# A helical minibinder against an Entamoeba TLDc protein

The target was a TLDc domain-containing protein from Entamoeba, and the sequence used may represent just one domain of it.

Target sequence: MTVRKNEFQGVISKLKEWIHLNYFDIIYNSEIEEISSRQINSKIIGRKNITIIVKTTEGFIFGSYHQNTLKITKNLLPIRYKQNGGYFLFTFINFYGIKPQIFYTSKYQDYMILYDDNSENGLIGMCSAYDLRISKSSFSSEFSFIYDTKYTSDLFVGRTKPNTFEISNIIILQWY

Starting design, a 78-residue minibinder: SKEELIYIFEKKLIDKYYKEIDKVKDLDEEVKLINDLIDKTAEEIKNDPNIKYDEEVLEKLAKEIKEKVKQKAKEQSK

The predicted pose of the binder on its target:
């Protein structure tokens, strides 16, 4: 079950409001492209103004925005990329039916992880929020603390046990 | 489960690696660092009473990761 046209238009409307950029390209869509860390890495590394949109098999929609360039290194293992200013998480369709909103890390830090191109399961993750995997993606118990919010990770899908979810669609945008 | 152990191992390994990789000067040092961190990760899992593991699965996993890293390092040196 992929992101519907009206859902996509709604997410775009909120993102324009939040980031103040009006133009974008869809640079990756898991509906028509291979679901792999290699494919995702090839699309996002070296780019700035990236949005990653996730839809779960239960129909919840959330994601992240990354203003700063995602640099690649030739490390033998995945590394964590510090997320500085211009980074936020967002919810669009969530378990509690709360209006779309954004979350900043305020005085704490979070990190993005890009998995190895040959990764068998790991795709990409926001280390204190959620880790996207081909099978059994998961939420972090650190979400409330790192993002300084009253919500726990159950905001996204309505549960913390199991803290897992399945991806139905990933869409990645580059804004300009 | 095996999948849970793999996830726990990889998370712990990546957490250690990220903290030390900036100190590494070359590929040979990186391979040595990763092998050391794999051994430390396996030992940490063995000593954690909250983690259930099959000893043979854990040892096989550690060996498989070391071999993948060695092969990747060989490919990058070309």
């Amino acid at each position: 079950m992929t992101v519907r046209k009206n859902e996509f238009q709604g997410v775009i409307s909120k993102l324009k409001e939040w980031i103040h950029l009006n133009y974008f390209d869809i640079i990756y869509n898991s509906e028509i492209e291979e679901i792999s860390s290699r494919q995702i890495n090839s699309k996002i590394i070296g780019r700035k103004n990236i949005t990653i949109i996730v839809k779960t098999t239960e129909g919840f929609i959330f994601g992240s925005y990354h203003q700063n360039t995602l640099k690649i290194t030739k490390n033998l293992l995945p590394i964590r990329y510090k997320q500085n200013g211009g980074y936020f998480l967002f919810t669009f369709i969530n378990f509690y039916g709360i209006k779309p909103q954004i979350f900043y890390t305020s005085k704490y830090q979070d990190y993005m992880i890009l998995y190895d191109d040959n990764s068998e399961n790991g795709l990409i993750g926001m280390c204190s929020a959620y880790d996207l995997r081909i099978s059994k993606s998961s939420f972090s118990s650190e979400f409330s603390f790192i993002y300084d919010t009253k919500y726990t990770s159950d905001l996204f899908v309505g549960r913390t046990k199991p803290n897992t979810f399945e991806i139905s669609n990933i869409i990645i945008l580059q804004w300009y | 489960s095996k999948e849970e152990l793999i996830y726990i191992f990889e998370k712990k390994l990546i957490d250690k690696y990220y903290k030390e990789i900036d100190k590494v000067k070359d590929l040979d040092e990186e391979v040595k660092l990763i092998n050391d961190l794999i051994d430390k990760t396996a030992e940490e899992i063995k000593n954690d009473p909250n983690i259930k593991y099959d000893e043979e699965v854990l040892e096989k996993l550690a060996k498989e990761i070391k071999e993948k890293v060695k092969q990747k390092a060989k490919e990058q040196s070309k």

Nothing was measured: the structures were computed, and the effect of each swap was inferred from the predicted interface.

The binder's three helices gathered around a target loop running from Asn75 to Arg80. Binder residues Leu27, Glu30, Ile34, Val69, Lys72 and Ala73 surrounded target Leu76, while Leu13, Tyr17 and Ile34 met target Leu77. The binder also hydrogen-bonded to the loop's backbone through Tyr17, Glu30 and Lys72.

Along the first helix, Tyr7 lay against target Arg133, Ile14 against target Pro78 and Ile113, and Asp15 and Tyr18 against target Arg80. On the third helix, Lys68 and Lys72 formed salt bridges with target Glu120 and Asp116, respectively. Each candidate was made from, and compared with, the best design so far, called the template.

## Y18Q

Replacing binder Tyr18 with glutamine was predicted to be severely damaging. The aromatic ring had rested on target Arg80, and without it the binder found no reliable placement. A broad, flat side chain may have supported the arginine better in this template than a flexible amide could.

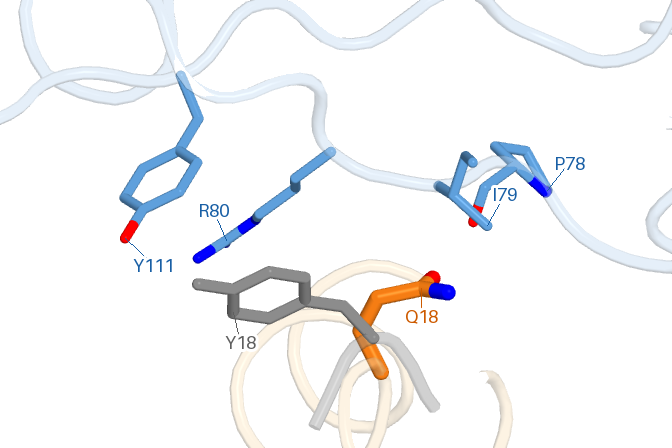
Y18Q is overlaid on the template's pose near target Pro78, Ile79, Arg80 and Tyr111, with the old side chain gray, the new one orange and target residues blue. The close-ups each come from a single predicted structure, whose polar contacts are dashed; the text goes by what most predictions agree on, which may be fewer bonds.

## Y18Q and E64K

Pairing Y18Q with E64K was computed to be highly unfavorable. Binder Glu64, on the third helix, had made no lasting contact with the target. The candidate had no dependable pose, and the lysine evidently did not make up for the lost ring here.

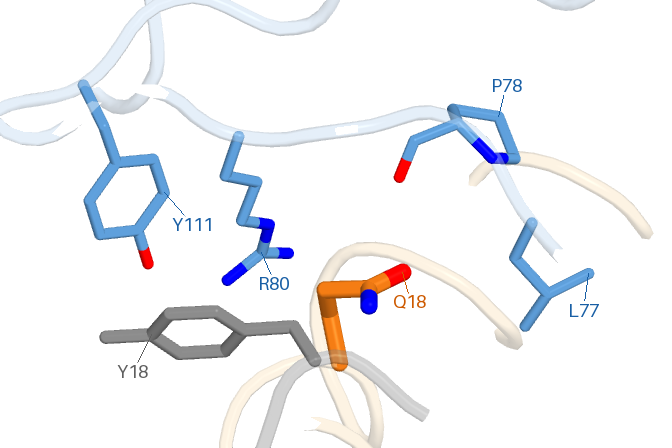
The Y18Q swap is shown with target Leu77, Pro78, Arg80 and Tyr111.

## E64K

With E64K alone, the candidate was expected to be a weaker binder. Its placement was uncertain, and since Glu64 had no steady target partner to lose, the contacts did not explain the decline. The starting design remained the template.

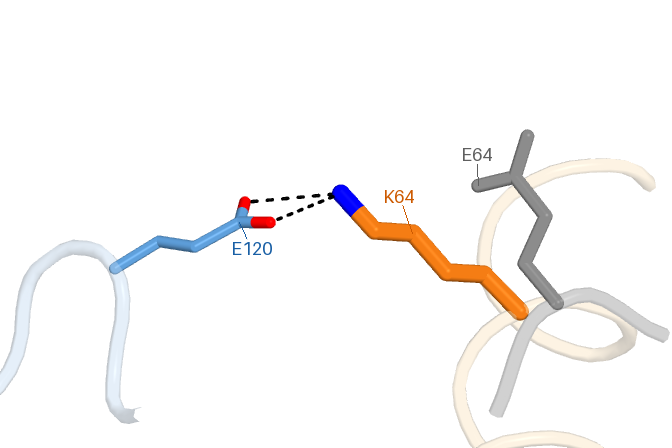
The E64K swap is shown beside target Glu120.

## Y7T

The Y7T candidate was predicted to bind better. Threonine kept the tyrosine's contact with target Arg133, and its neighbors gained partners: binder Glu10 formed a salt bridge with that arginine, while binder Lys11 paired with target Asp131 and hydrogen-bonded to target Ser138. Removing the bulky ring probably let these charged side chains reach the target. This candidate became the template.

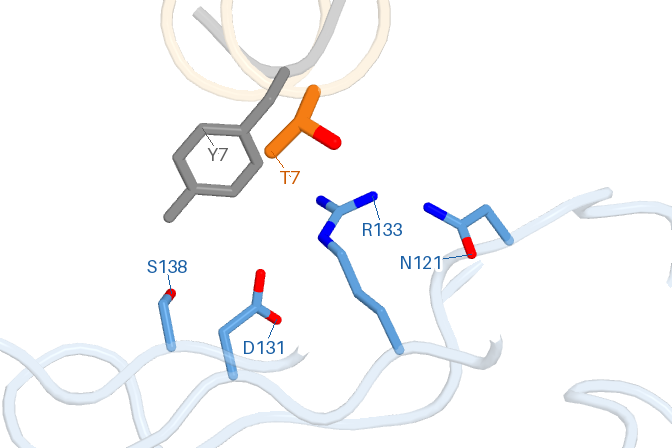
Y7T appears among target Asn121, Asp131, Arg133 and Ser138.

## E10Y and Y18T

Together, E10Y and Y18T were computed to be strongly unfavorable. Binder Tyr10 found no steady partner in place of the salt bridge to target Arg133, and binder Thr7 and Lys11 lost their contacts too. Thr18 touched target Arg80 and hydrogen-bonded to its backbone, but lacked the contact Tyr18 had made with target Tyr111 in this template. Disruption of the charged network was a plausible cause, although neither swap was tested separately.

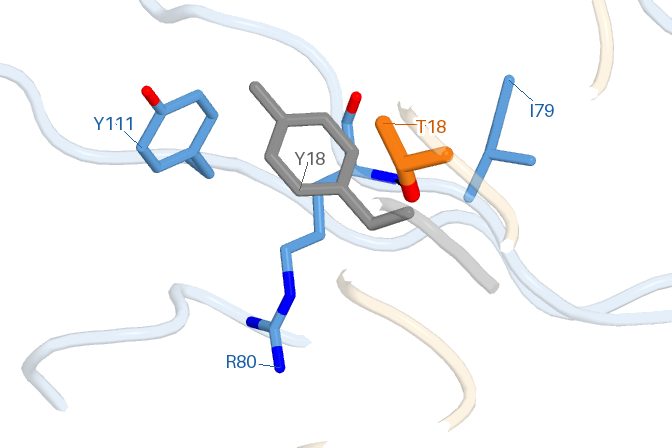
The Y18T swap is drawn with target Ile79, Arg80 and Tyr111.

## E10N and Y18L

A candidate carrying E10N and Y18L was predicted to bind much worse. It could not be placed with confidence. Asparagine lacked the charge that had paired with target Arg133, and leucine lacked the flat ring that had met target Arg80 and Tyr111. Either loss could have contributed.

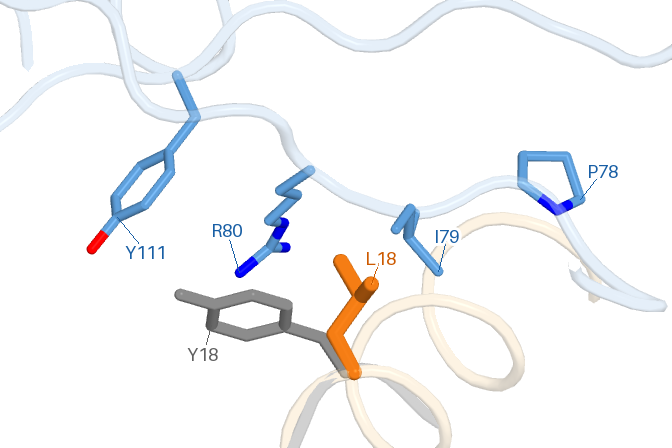
Y18L is superimposed on the template's pose beside target Pro78, Ile79, Arg80 and Tyr111.

## I14L

The I14L swap was computed to be unfavorable. Isoleucine had touched target Pro78, whereas leucine met target Leu77. Binder Tyr18 gained contact with target Ile79, but binder Asp15 lost its salt bridge to target Arg80, and binder Tyr17 no longer rested on target Asn75. Moving the branch point of a hydrophobic side chain apparently altered how the helix sat on the loop.

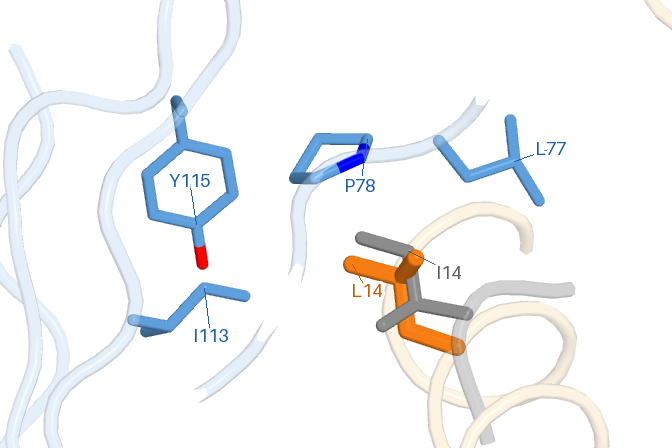
I14L is shown with target Leu77, Pro78, Ile113 and Tyr115.

## K72F

With K72F, the design was expected to be a far weaker binder. Binder Lys72 had lain along target Leu76, hydrogen-bonded to the backbone of target Asn75 and paired with target Asp116. Phenylalanine could offer a nonpolar surface but neither polar interaction, which may explain why no convincing pose emerged.

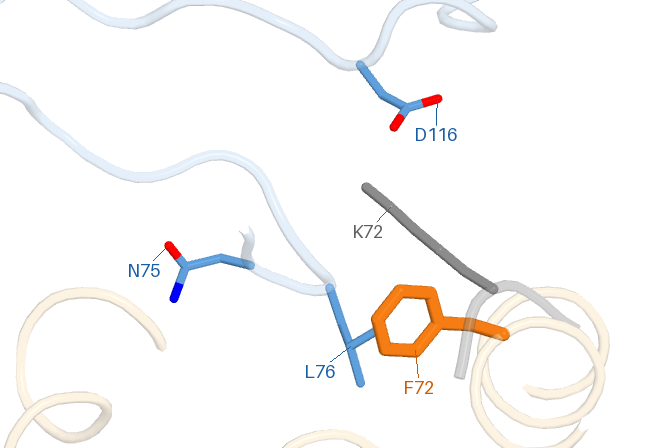
K72F is laid onto the template's pose next to target Asn75, Leu76 and Asp116.

## I21S

Serine in place of binder Ile21 was predicted to be very damaging. The isoleucine had only grazed target Asn75, so direct contact hardly accounted for the loss of a reliable pose. It may instead have supported the binder's own helices, a role poorly suited to a small polar residue.

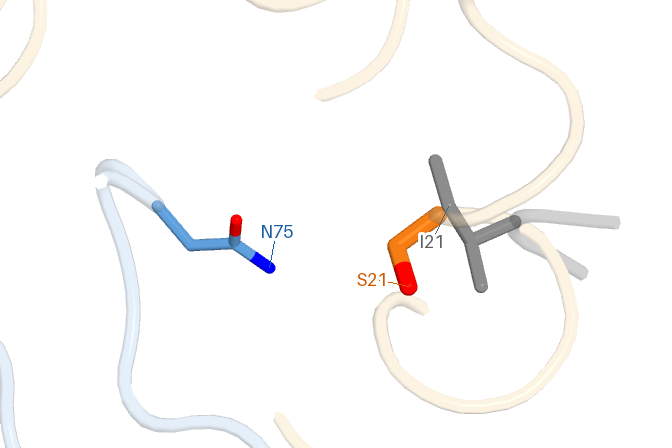
The I21S swap is drawn near target Asn75.

## V31A

The V31A candidate was predicted to bind far worse. Binder Val31, on the second helix, had made only glancing contact with target Leu76, yet trimming it left the complex poorly defined. The valine possibly braced the binder residues that enclosed this leucine.

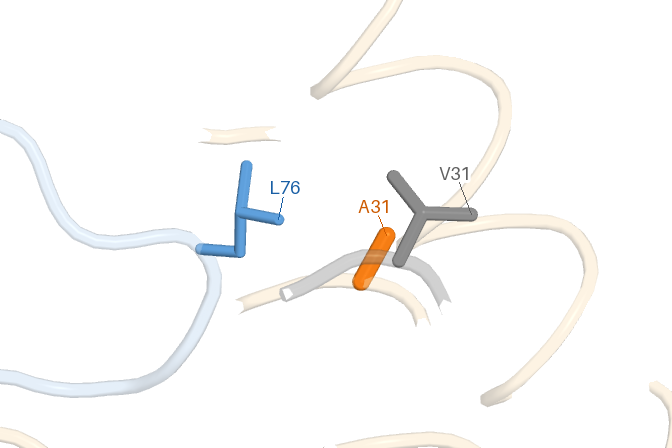
V31A appears beside target Leu76.

## T7S

Changing binder Thr7 to serine was computed to be highly unfavorable. Threonine had rested on target Arg133, while the serine candidate had no settled placement. Smaller was therefore not always better. Threonine's methyl group may have supplied packing that serine lacked, without the bulk of tyrosine.

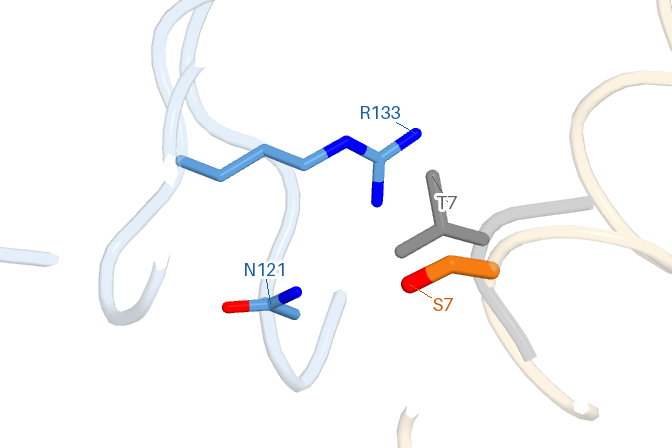
T7S is shown with target Asn121 and Arg133.

## I21E

The I21E swap gave a candidate expected to be a much weaker binder. As with serine, a marginal contact with target Asn75 gave way to an uncertain pose. Since a longer, helix-friendly polar residue also fared badly, isoleucine's hydrophobic character probably mattered.

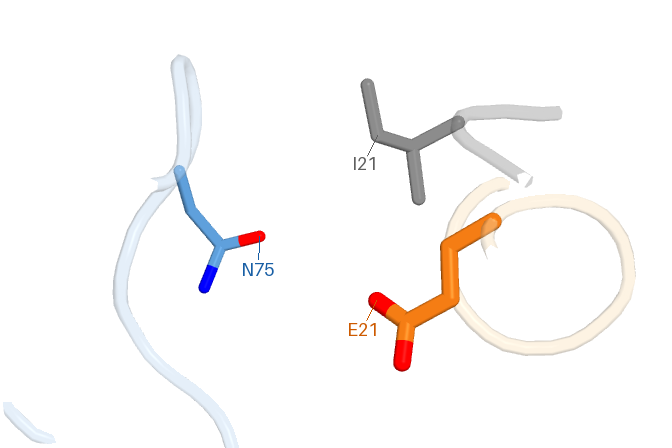
The I21E swap is shown near target Asn75.

## E30L

Leucine at binder position 30 was predicted to be severely damaging. Glu30 had both touched target Leu76 and hydrogen-bonded to its backbone, and the candidate could not be positioned reliably. Even beside a hydrophobic side chain, the target's backbone seemed to need a polar partner.

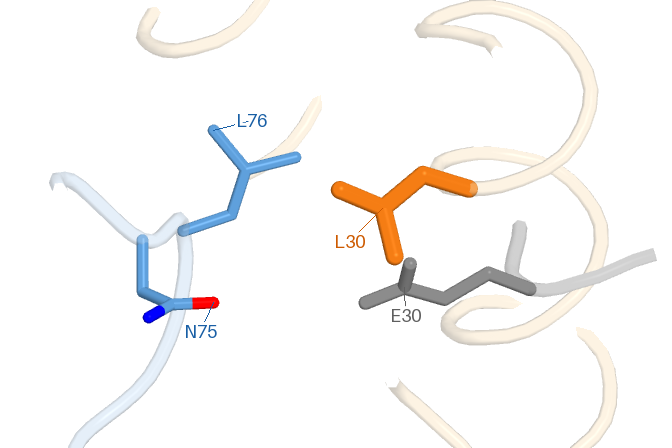
E30L is drawn with target Asn75 and Leu76.

## E3P

The E3P swap was predicted to be advantageous. Binder Glu3 had merely brushed target Ser135, whereas proline packed against it. Binder Thr7 gained a hydrogen bond to target Asn121, although binder Tyr18 lost contact with target Tyr111. Proline is often well accommodated in the first turn of a helix, and its rigid ring may have helped seat this end. The new template carried E3P and Y7T.

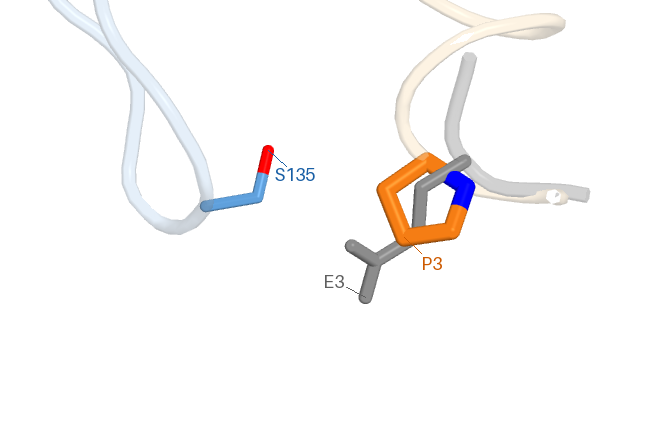
E3P appears next to target Ser135.

## Y18Q on the E3P and Y7T template

On this template, Y18Q was computed to be strongly unfavorable. Removing the ring that lay against target Arg80 again left no trustworthy pose, so the swaps earlier in the helix were not enough to accommodate glutamine.

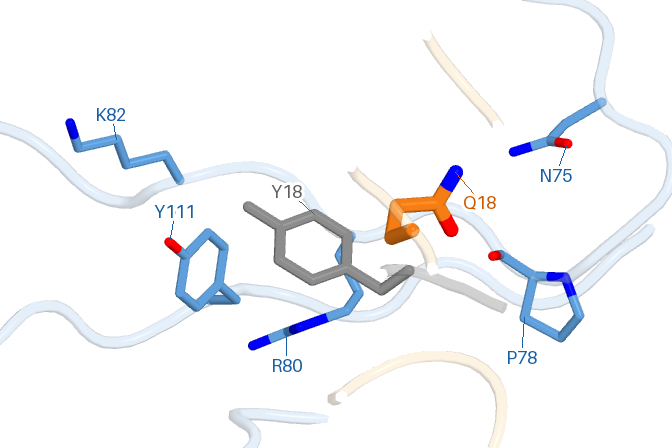
Y18Q is shown among target Asn75, Pro78, Arg80, Lys82 and Tyr111.

## Y18Q and E64K on the E3P and Y7T template

The candidate combining Y18Q and E64K was predicted to bind better, and both swaps were kept. Binder Gln18 lay against target Ile79 and Arg80 and hydrogen-bonded to the arginine's backbone. Binder Lys64 formed a salt bridge with target Glu120, which the former glutamate's charge would have opposed. Binder Lys68 and Gln76 also gained hydrogen bonds to the backbones of target Asn118 and Lys74, respectively.

Adding E64K thus reversed the effect of Y18Q alone, perhaps by anchoring the third helix. E64K was not tested alone on this template, so the glutamine's share remained unknown. The same pair had fared very poorly in the starting design, suggesting that it depended on Y7T, E3P or both.

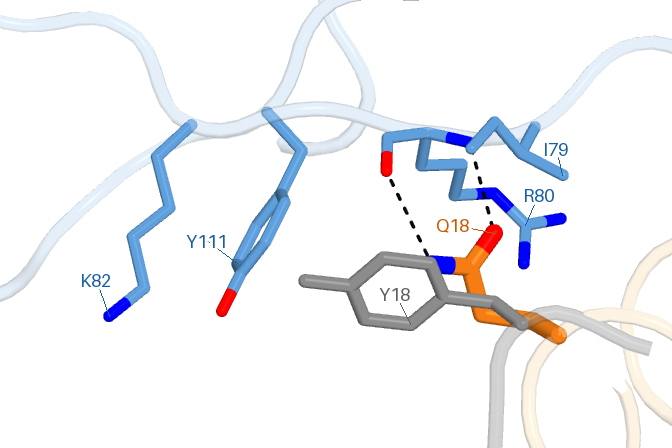
The Y18Q swap is drawn with target Ile79, Arg80, Lys82 and Tyr111.

## The final design

The best design carried E3P, Y7T, Y18Q and E64K. It had a confidently modelled interface and was predicted to bind far better than the starting design.

Final sequence: SKPELITIFEKKLIDKYQKEIDKVKDLDEEVKLINDLIDKTAEEIKNDPNIKYDEEVLEKLAKKIKEKVKQKAKEQSK

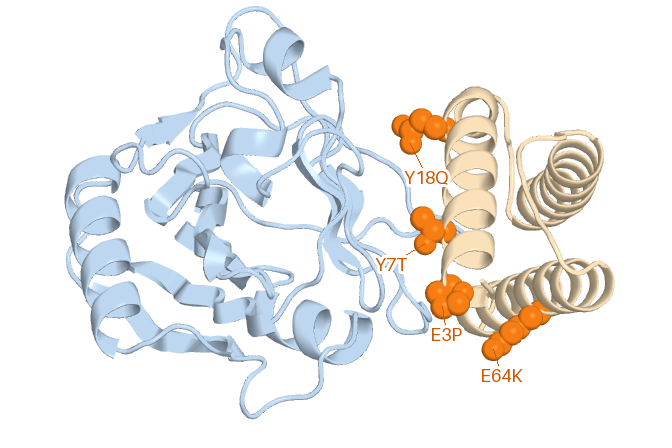
The whole final complex shows the target in pale blue and the binder in pale orange, with the E3P, Y7T, Y18Q and E64K side chains as orange spheres.

## What the target wants from a binder

The predictions favored a hydrophobic cradle for target Leu76, Leu77 and Pro78, built from binder Leu13, Ile14, Tyr17, Leu27, Ile34, Val69 and Ala73. Polar groups on binder Tyr17, Glu30 and Lys72 held the loop's backbone. Around this center, charges were complementary: binder Glu10 and Asp15 faced target arginines, while lysines 11, 64, 68 and 72 faced target acids.

Near the start of the first helix, the predictions preferred proline at position 3 and threonine at 7. Position 18 favored tyrosine, except when glutamine came with Lys64 on the template bearing Pro3 and Thr7. The predictions argued against hydrophobic replacements for binder Glu30 or Lys72, leucine at 14, and serine at 7, and less directly against removing the charge at 10. They also disfavored making binder Ile21 polar or shrinking Val31, even though both scarcely reached the target.